Mutational analysis of a minibinder against a bacterial OmpA-like domain

The starting design was a 67-residue minibinder that laid its N-terminal loop and the first of its two helices across a largely helical face of the target, a bacterial OmpA-like domain-containing protein. All structures and binding effects described here were computed, not measured.

Target sequence: MVPARRPRGGVYELEIVDEAGLDLSVEFDADALLAALTKDGRVALYGILFDVDRATRQPGSGEVLDTIASIMSAQPGLRLEVQGHTDSTGTAERNRTLSQERAAAVVSVLQLYGVDASRLEARGFGPDQPIGDNSTENGRQRNRRVELVRLP

Starting design: SPRAVFDPELLAGFTPRWKLRIARRSRDAQRKKLLSDPRYSPEQQRRMAAEFVRQANEYIDAVEAAQ

Predicted complex (target, then binder):
Amino acid sequence: MVPARRPRGGVYELEIVDEAGLDLSVEFDADALLAALTKDGRVALYGILFDVDRATRQPGSGEVLDTIASIMSAQPGLRLEVQGHTDSTGTAERNRTLSQERAAAVVSVLQLYGVDASRLEARGFGPDQPIGDNSTENGRQRNRRVELVRLP
Amino acid sequence: SPRAVFDPELLAGFTPRWKLRIARRSRDAQRKKLLSDPRYSPEQQRRMAAEFVRQANEYIDAVEAAQ
């Protein structure tokens, strides 16, 4: 899977497409990510996905993690909760554990980049906070996400 | 005595290409951060930074050798 890029005056969009018959559009822009954290206190990220049956992250995770670390380095007062979310497939209790582990893994990588542990929290919500329709694959893909939530 | 530790298990889920990219970036960022950490003396800063860099380079070498 190769991300598509459309350069326009220094702004670009990252798009990840699943060829299994569903389009999963991932819009990623470092300025937009920071703007969303500033305006809304949160942002949903789709570039941080894990294979369900493997311990391998999706190919775009490195760029997203690099960007988050750079933003936090530039804003020393920023504290974030990393939230894992799943679709409704499987049991809610298993998915809460899985999403917690994925959130913790993201936090651990950010700490490896030098972000202090006191600036990061990890929390797994499993399927409890859907933003898409779990009866459709498109909606399930939207639910399989990481959210960044600004902490006070 | 304070320690800075590079934990390679944090990278277990990445491809070799991304393991190397993240490890190299972590090495450089953590070295810079440790060398300026006001909680520690300049001698402590240099010691912690050198140890972190050594551990990160050991990991990088192991990943490269496995390819």
């Amino acid at each position: 899977m190769v991300p598509a890029r459309r350069p326009r005056g220094g702004v670009y969009e990252l798009e990840i497409v699943d060829e299994a018959g569903l389009d999963l559009s991932v819009e990623f822009d470092a300025d937009a990510l920071l703007a969303a954290l500033t305006k809304d206190g949160r942002v949903a990220l789709y570039g941080i996905l894990f294979d369900v049956d493997r311990a391998t992250r999706q190919p775009g995770s490195g760029e997203v993690l690099d960007t988050i670390a750079s933003i936090m380095s530039a804003q020393p007062g920023l504290r974030l909760e990393v939230q894992g979310h799943t679709d409704s497939t499987g049991t809610a209790e298993r998915n809460r554990t899985l999403s917690q582990e994925r959130a913790a893994a993201v936090v651990s990588v950010l700490q490896l980049y030098g972000v202090d542990a006191s600036r990061l929290e990890a929390r797994g919500f499993g399927p409890d906070q859907p933003i898409g329709d779990n009866s459709t694959e498109n909606g399930r893909q939207r639910n399989r996400r990481v959210e960044l939530v600004r902490l006070p | 005595s304070p320690r800075a530790v590079f934990d390679p298990e944090l990278l277990a889920g990445f491809t070799p290409r991304w393991k190397l990219r993240i490890a190299r970036r972590s090495r450089d960022a953590q070295r810079k951060k440790l060398l300026s950490d006001p909680r520690y003396s300049p001698e402590q800063q240099r010691r912690m930074a050198a140890e972190f860099v050594r551990q990160a380079n050991e990991y990088i070498d192991a990943v490269e050798a496995a390819q």

Binder residues F6, L10, L11 and F52 gathered around target L112, while binder F14 lay against target R57, L65 and V109. From the binder's first helix, R21 and R25 formed salt bridges with target D66, and S26 and Q30 hydrogen-bonded to the target backbone around L112. This design was the initial running best, and all mutations were made in the binder.

The first mutant combined L11I, G13A and Q30N. L11 had rested on target L112, G13 had grazed target A55 to R57, and Q30 had hydrogen-bonded to the backbone of target Q111 and L112. The predicted effect was detrimental. The mutant could not be placed reliably on the target. The shorter asparagine may have fallen short of the backbone, although its effect was not isolated.

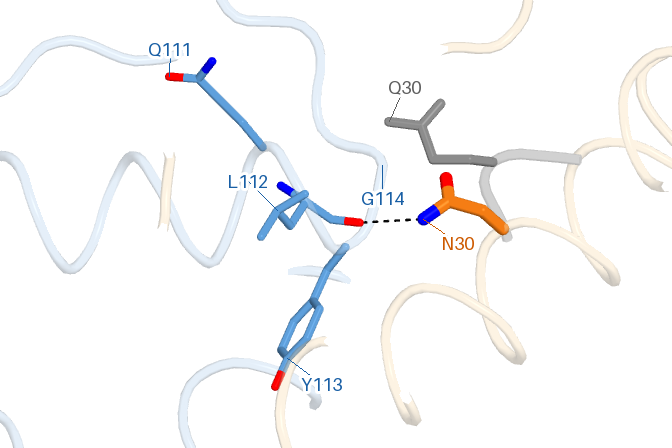
Q30N beside target Q111 to G114, with the old side chain in gray, the new one in orange and target residues in blue. Only one of the repeated predictions is pictured each time, with dashes for its possible hydrogen bonds; the discussion ignores those that don't recur across predictions.

F14V changed the loop phenylalanine that lay against target R57, L65 and V109. The mutant was predicted to perform far worse than the running best. No dependable binding mode emerged, probably because valine was too small to cover the hydrophobic surface reached by the ring.

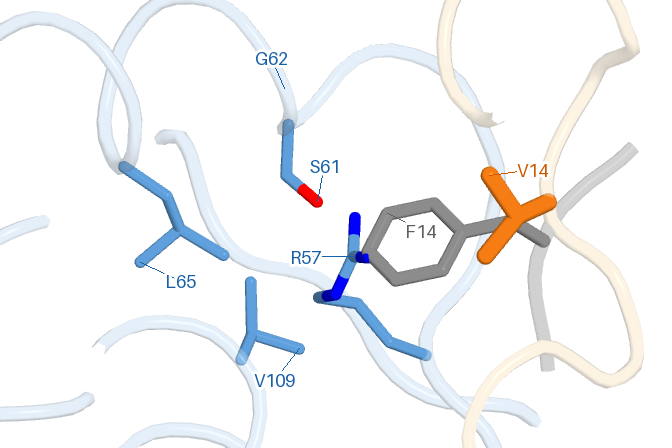
F14V with target R57, S61, G62, L65 and V109.

D7E and R25L were made together. D7 had only brushed target L112, whereas R25 had paired with target D66, hydrogen-bonded to S70 and leaned on Y113. Computed affinity turned out lower, and the binder's placement was uncertain. Leucine can form neither of arginine's polar interactions, which offered a likely explanation.

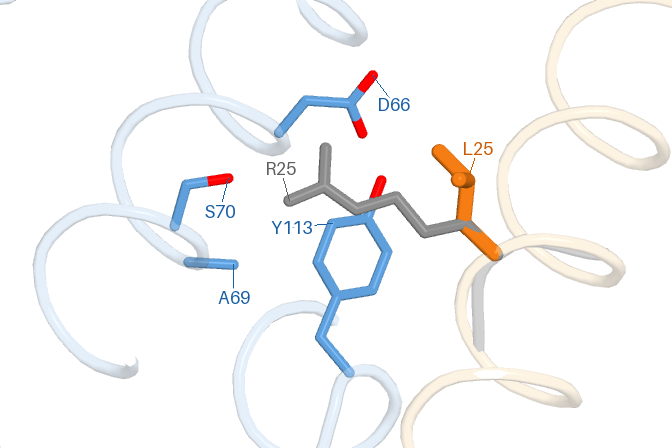
R25L laid onto the earlier pose, with target D66, A69, S70 and Y113.

R25P alone replaced the same partner of target D66, S70 and Y113. Predicted binding was sharply down, and the complex was poorly defined. Besides removing the charge, proline lacks a backbone amide hydrogen and may have distorted the first helix.

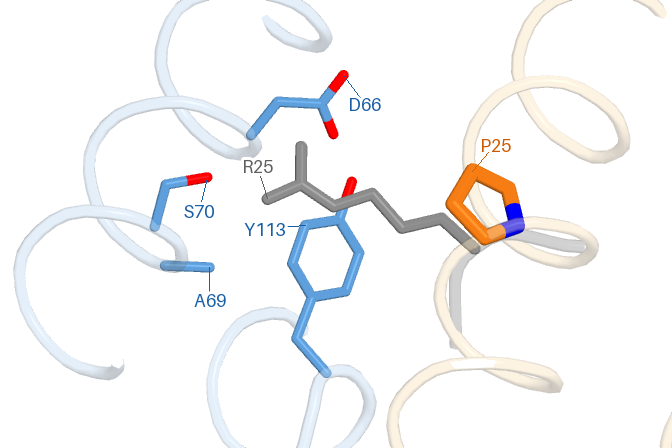
R25P laid onto the earlier pose, with target D66, A69, S70 and Y113.

F6M, D7H and R25E altered a firm and a marginal contact with target L112, along with the salt bridge to target D66. Modelled recognition of the target was much poorer than in the running best, with no reliable pose. Glutamate may have been repelled by D66, though the other mutations could have contributed.

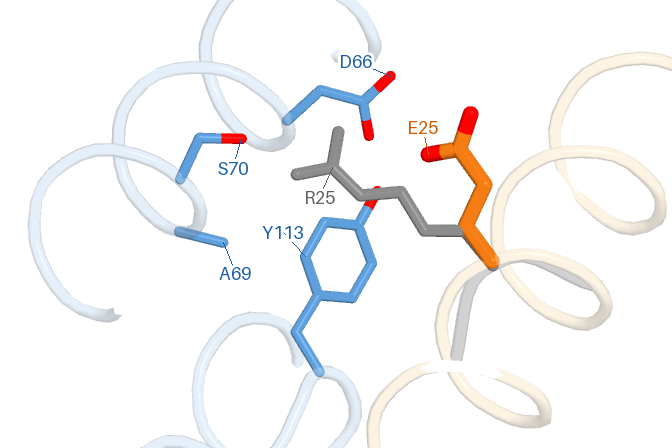
R25E laid onto the earlier pose, with target D66, A69, S70 and Y113.

A29I enlarged a first-helix residue that had scarcely reached target Y113. The mutation was predicted to be beneficial, and this mutant became the running best. I29 sat against Y113, and the binder shifted so that its F14 left target R57. The larger hydrophobic side chain probably filled space beside the tyrosine ring.

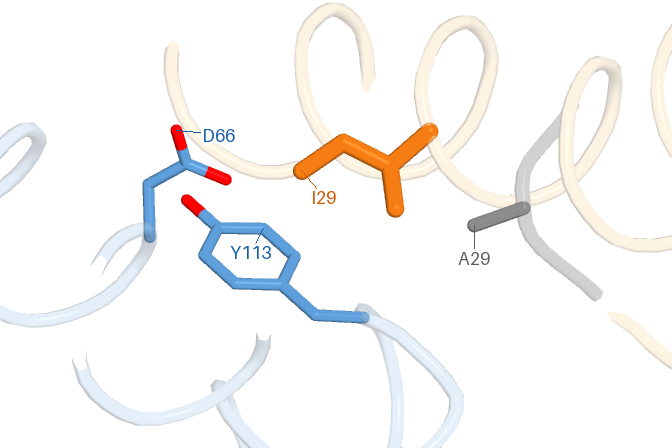
A29I with target D66 and Y113.

T15S and K33R followed. T15, in the loop, had no persistent target contact, and K33 by now only skimmed target Y113 and G114. The mutant was predicted to outperform the running best, and both mutations were carried forward. Neither new side chain gained contacts, but the pose shifted, giving binder L10 a backbone hydrogen bond to target S108 and a contact with Q111. The benefit may therefore have been indirect.

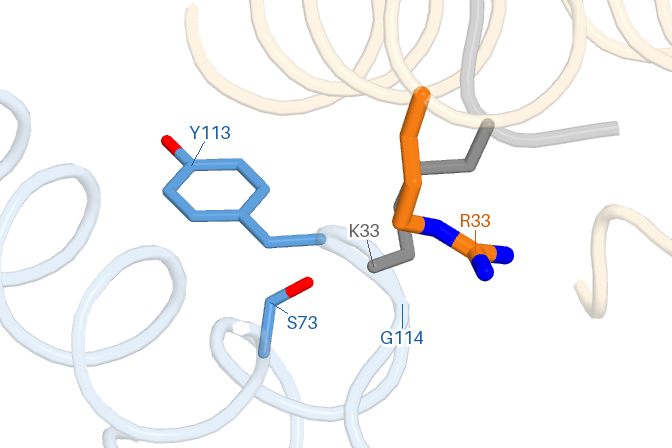
K33R with target S73, Y113 and G114.

L10I, L11F and I22V reshaped the hydrophobic face. L10 had engaged target S108, Q111 and L112, L11 had met target L112, and I22 had met target V109. Predicted affinity turned out much lower. I10 touched target A105 instead, F11 reached both V109 and L112, and V22 stayed on V109. Despite gains elsewhere, the shifted binder lost the hydrogen bond from its S26 to target L112, suggesting that the new shapes had disturbed its alignment.

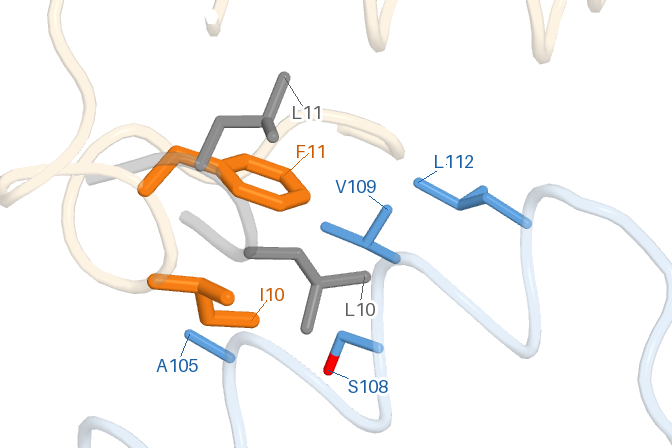
L10I and L11F with target A105, S108, V109 and L112, the old binder laid onto the new pose.

F14L was paired with R25F. In the running best, F14 lay against target F50, A105 and V109, while R25 bridged to target D66 and ran along G62, E63 and Y113. Computed binding was steeply down, and no convincing pose was found. Loss of the loop ring, the salt bridge or both may have been responsible.

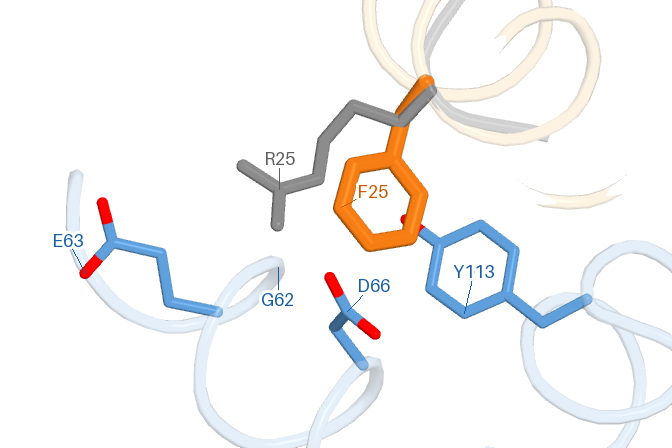
R25F laid onto the earlier pose, with target G62, E63, D66 and Y113.

Y59F removed a hydroxyl from a second-helix residue with no lasting target contact. Predicted recognition was far poorer than in the running best. F59 also made no steady contact, but the binder moved, and its L10 lost the hydrogen bond to target S108 and the contact with Q111. Direct contacts did not explain this, although the hydroxyl might have supported the binder's own fold.

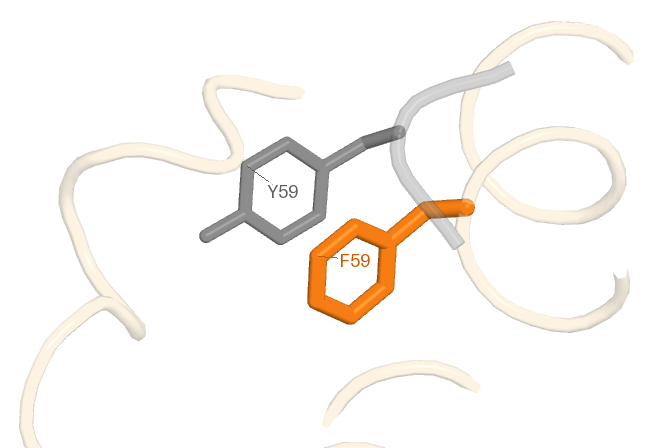
Y59F, with no target residue close enough to be drawn.

F6W and R33Y changed a loop residue resting on target L112 and a helix residue at the fringe of target Y113 and G114. The computed verdict was strongly detrimental. W6 still met L112, and Y33 lightly brushed target A69, S70, S73 and Y113. These contacts did not account for so large a loss.

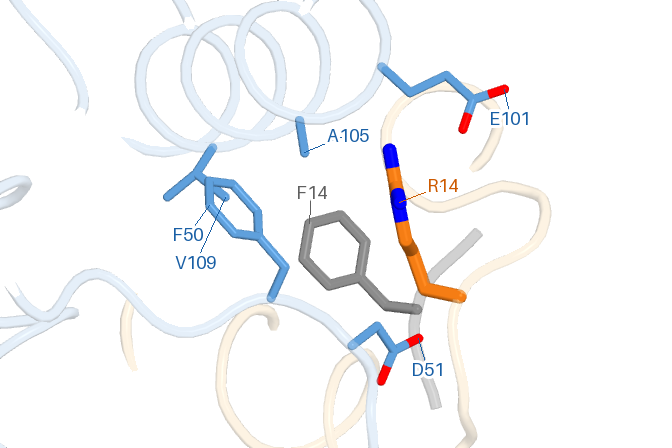
F14R with target F50, D51, E101, A105 and V109.

That substitution, F14R, belongs to a separate mutant, tested with S26A just before the F6W and R33Y pair. F14 had covered target F50, A105 and V109, and S26 had hydrogen-bonded to the backbone of target L112. This mutant was predicted to perform worse than the running best. In a shifted pose, binder R14 and W18 met target D51, while A26 lay against target L112 and Y113 without the hydrogen bond. A charged side chain probably suited the hydrophobic patch poorly, and the missing hydroxyl may have added to the cost.

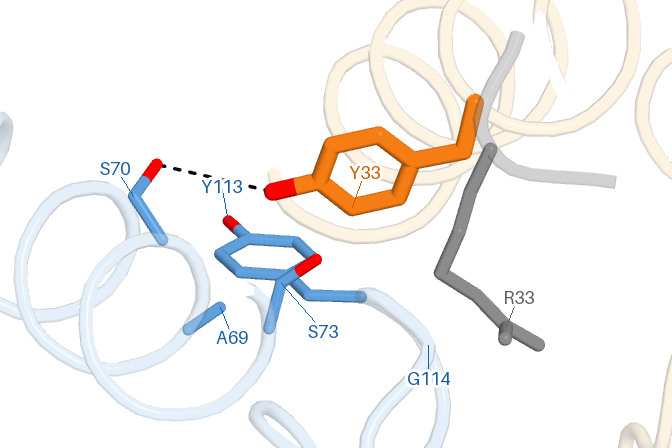
R33Y with target A69, S70, S73, Y113 and G114.

R25Y alone replaced the arginine that paired with target D66 and lay along G62, E63 and Y113. Predicted affinity turned out far lower. Y25 still touched D66 and Y113 but formed no salt bridge, and binder Q30 lost its hydrogen bond to target L112. Bulk apparently could not substitute for positive charge.

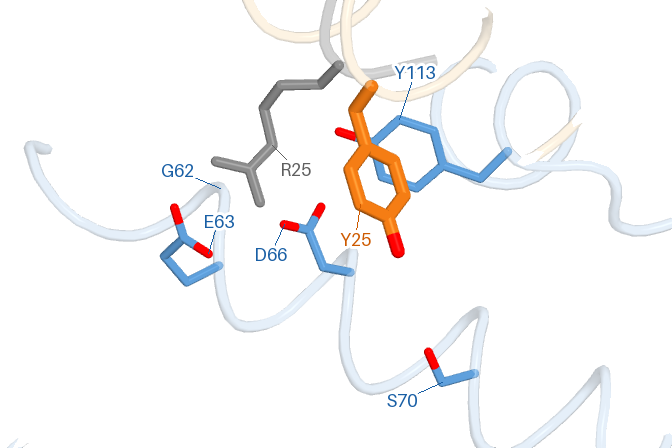
R25Y with target G62, E63, D66, S70 and Y113.

D7N, R21Y and S26E came together. D7 had grazed target L112, while R21 and S26 had hydrogen-bonded to the target backbone at P59 and L112, respectively. Modelled binding was down by a wide margin, and the pose was unresolved. Glutamate is larger than serine and, when charged, cannot donate a hydrogen bond, making S26E a plausible but unisolated cause.

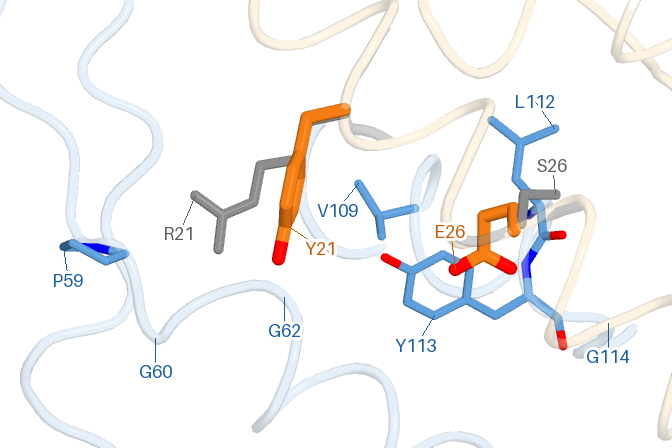
R21Y and S26E laid onto the earlier pose, with target residues including P59, G62, L112 and Y113.

R25L was combined with F52Y, changing the partner of target D66 and a second-helix residue now at the edge of target L112. Predicted recognition was much poorer than in the running best. Both new side chains made only glancing contacts. The binder shifted, gaining contacts through F14 and W18 but losing the hydrogen bond from its S26 to target L112. This was consistent with R25 holding the helix in place.

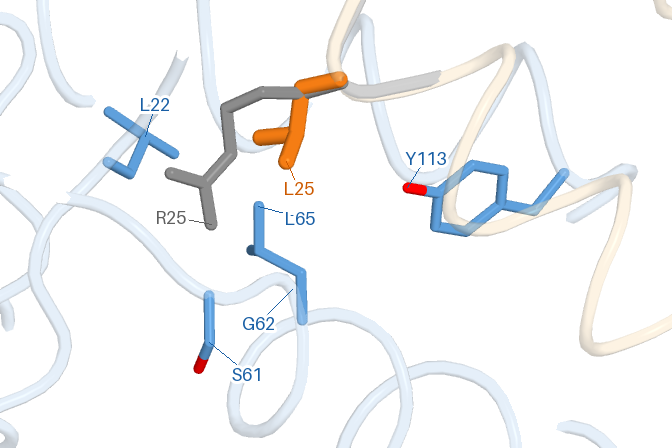
R25L with target L22, S61, G62, L65 and Y113, the old binder laid onto the new pose.

A4P, R21F and R33L were introduced together. A4 had no stable target contact, R21 had hydrogen-bonded to the backbone of target P59, and R33 had skimmed target Y113 and G114. The predicted verdict was beneficial, and all three mutations were carried forward. F21 settled against target G62, P4 made no steady contact, and L33 remained peripheral. Glycine leaves its backbone exposed, which may have suited a flat ring, and proline may have stiffened the loop, but the contributions were not separated.

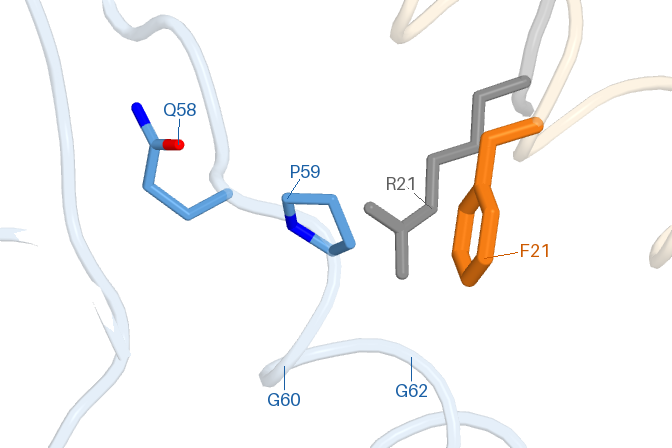
R21F with target Q58, P59, G60 and G62.

W18E and I22A changed two first-helix residues. W18 no longer had a consistent target contact, while I22 rested on target V109. The mutant was predicted to perform far worse than the running best. E18 met target G60 and hydrogen-bonded to the S61 backbone, and A22 touched target Y113. In the shifted pose, binder F6 left target L112, and binder L10 lost its hydrogen bond to target S108 and its contact with Q111. Removing hydrophobic bulk probably reseated the helix at the loop's expense.

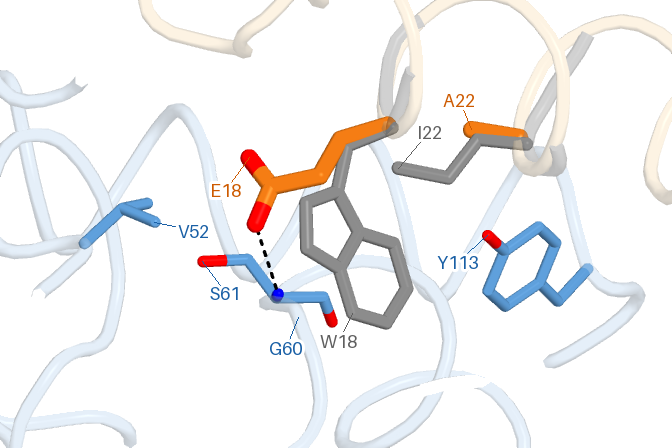
W18E and I22A with target V52, G60, S61 and Y113, the old binder laid onto the new pose.

The best design overall carried A4P, T15S, R21F, A29I and K33L, the last reached by way of arginine. It was predicted to bind far better than the starting design, and its interface was modelled with confidence.

Final design: SPRPVFDPELLAGFSPRWKLFIARRSRDIQRKLLLSDPRYSPEQQRRMAAEFVRQANEYIDAVEAAQ

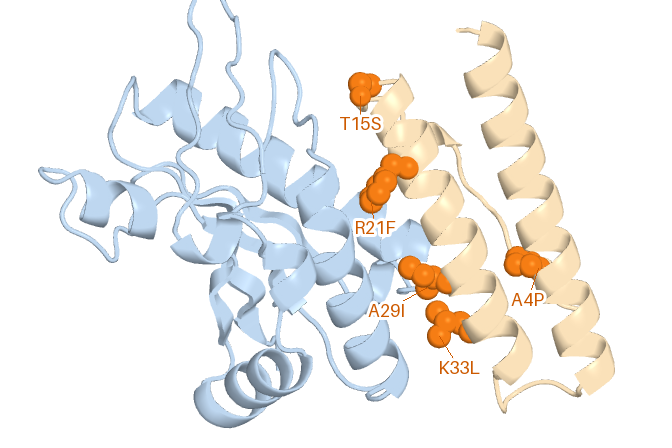
The final complex, with the target in pale blue, the binder in pale orange and side chains that differ from the start as orange spheres.

Overall, the predictions favored hydrophobic coverage of the target helix from A105 to Y113. Binder F6, L10 and L11 surrounded target L112, binder F14 and I22 covered target V109, and binder I29 lay against target Y113. Single mutations supported phenylalanine over valine at position 14 and isoleucine over alanine at position 29. An aromatic residue at position 21, over target G62, was favored only as part of a combination.

The favored polar anchors were binder R25 paired with target D66, binder S26 and Q30 donating hydrogen bonds to the target L112 backbone, and the binder L10 backbone bonded to target S108. Every mutant that replaced R25 or F14 fared worse. The predictions also argued against removing the hydroxyl of binder Y59 and, on the weaker evidence of combined mutations, against reshaping the loop's hydrophobic residues, shrinking I22, or replacing S26 or Q30.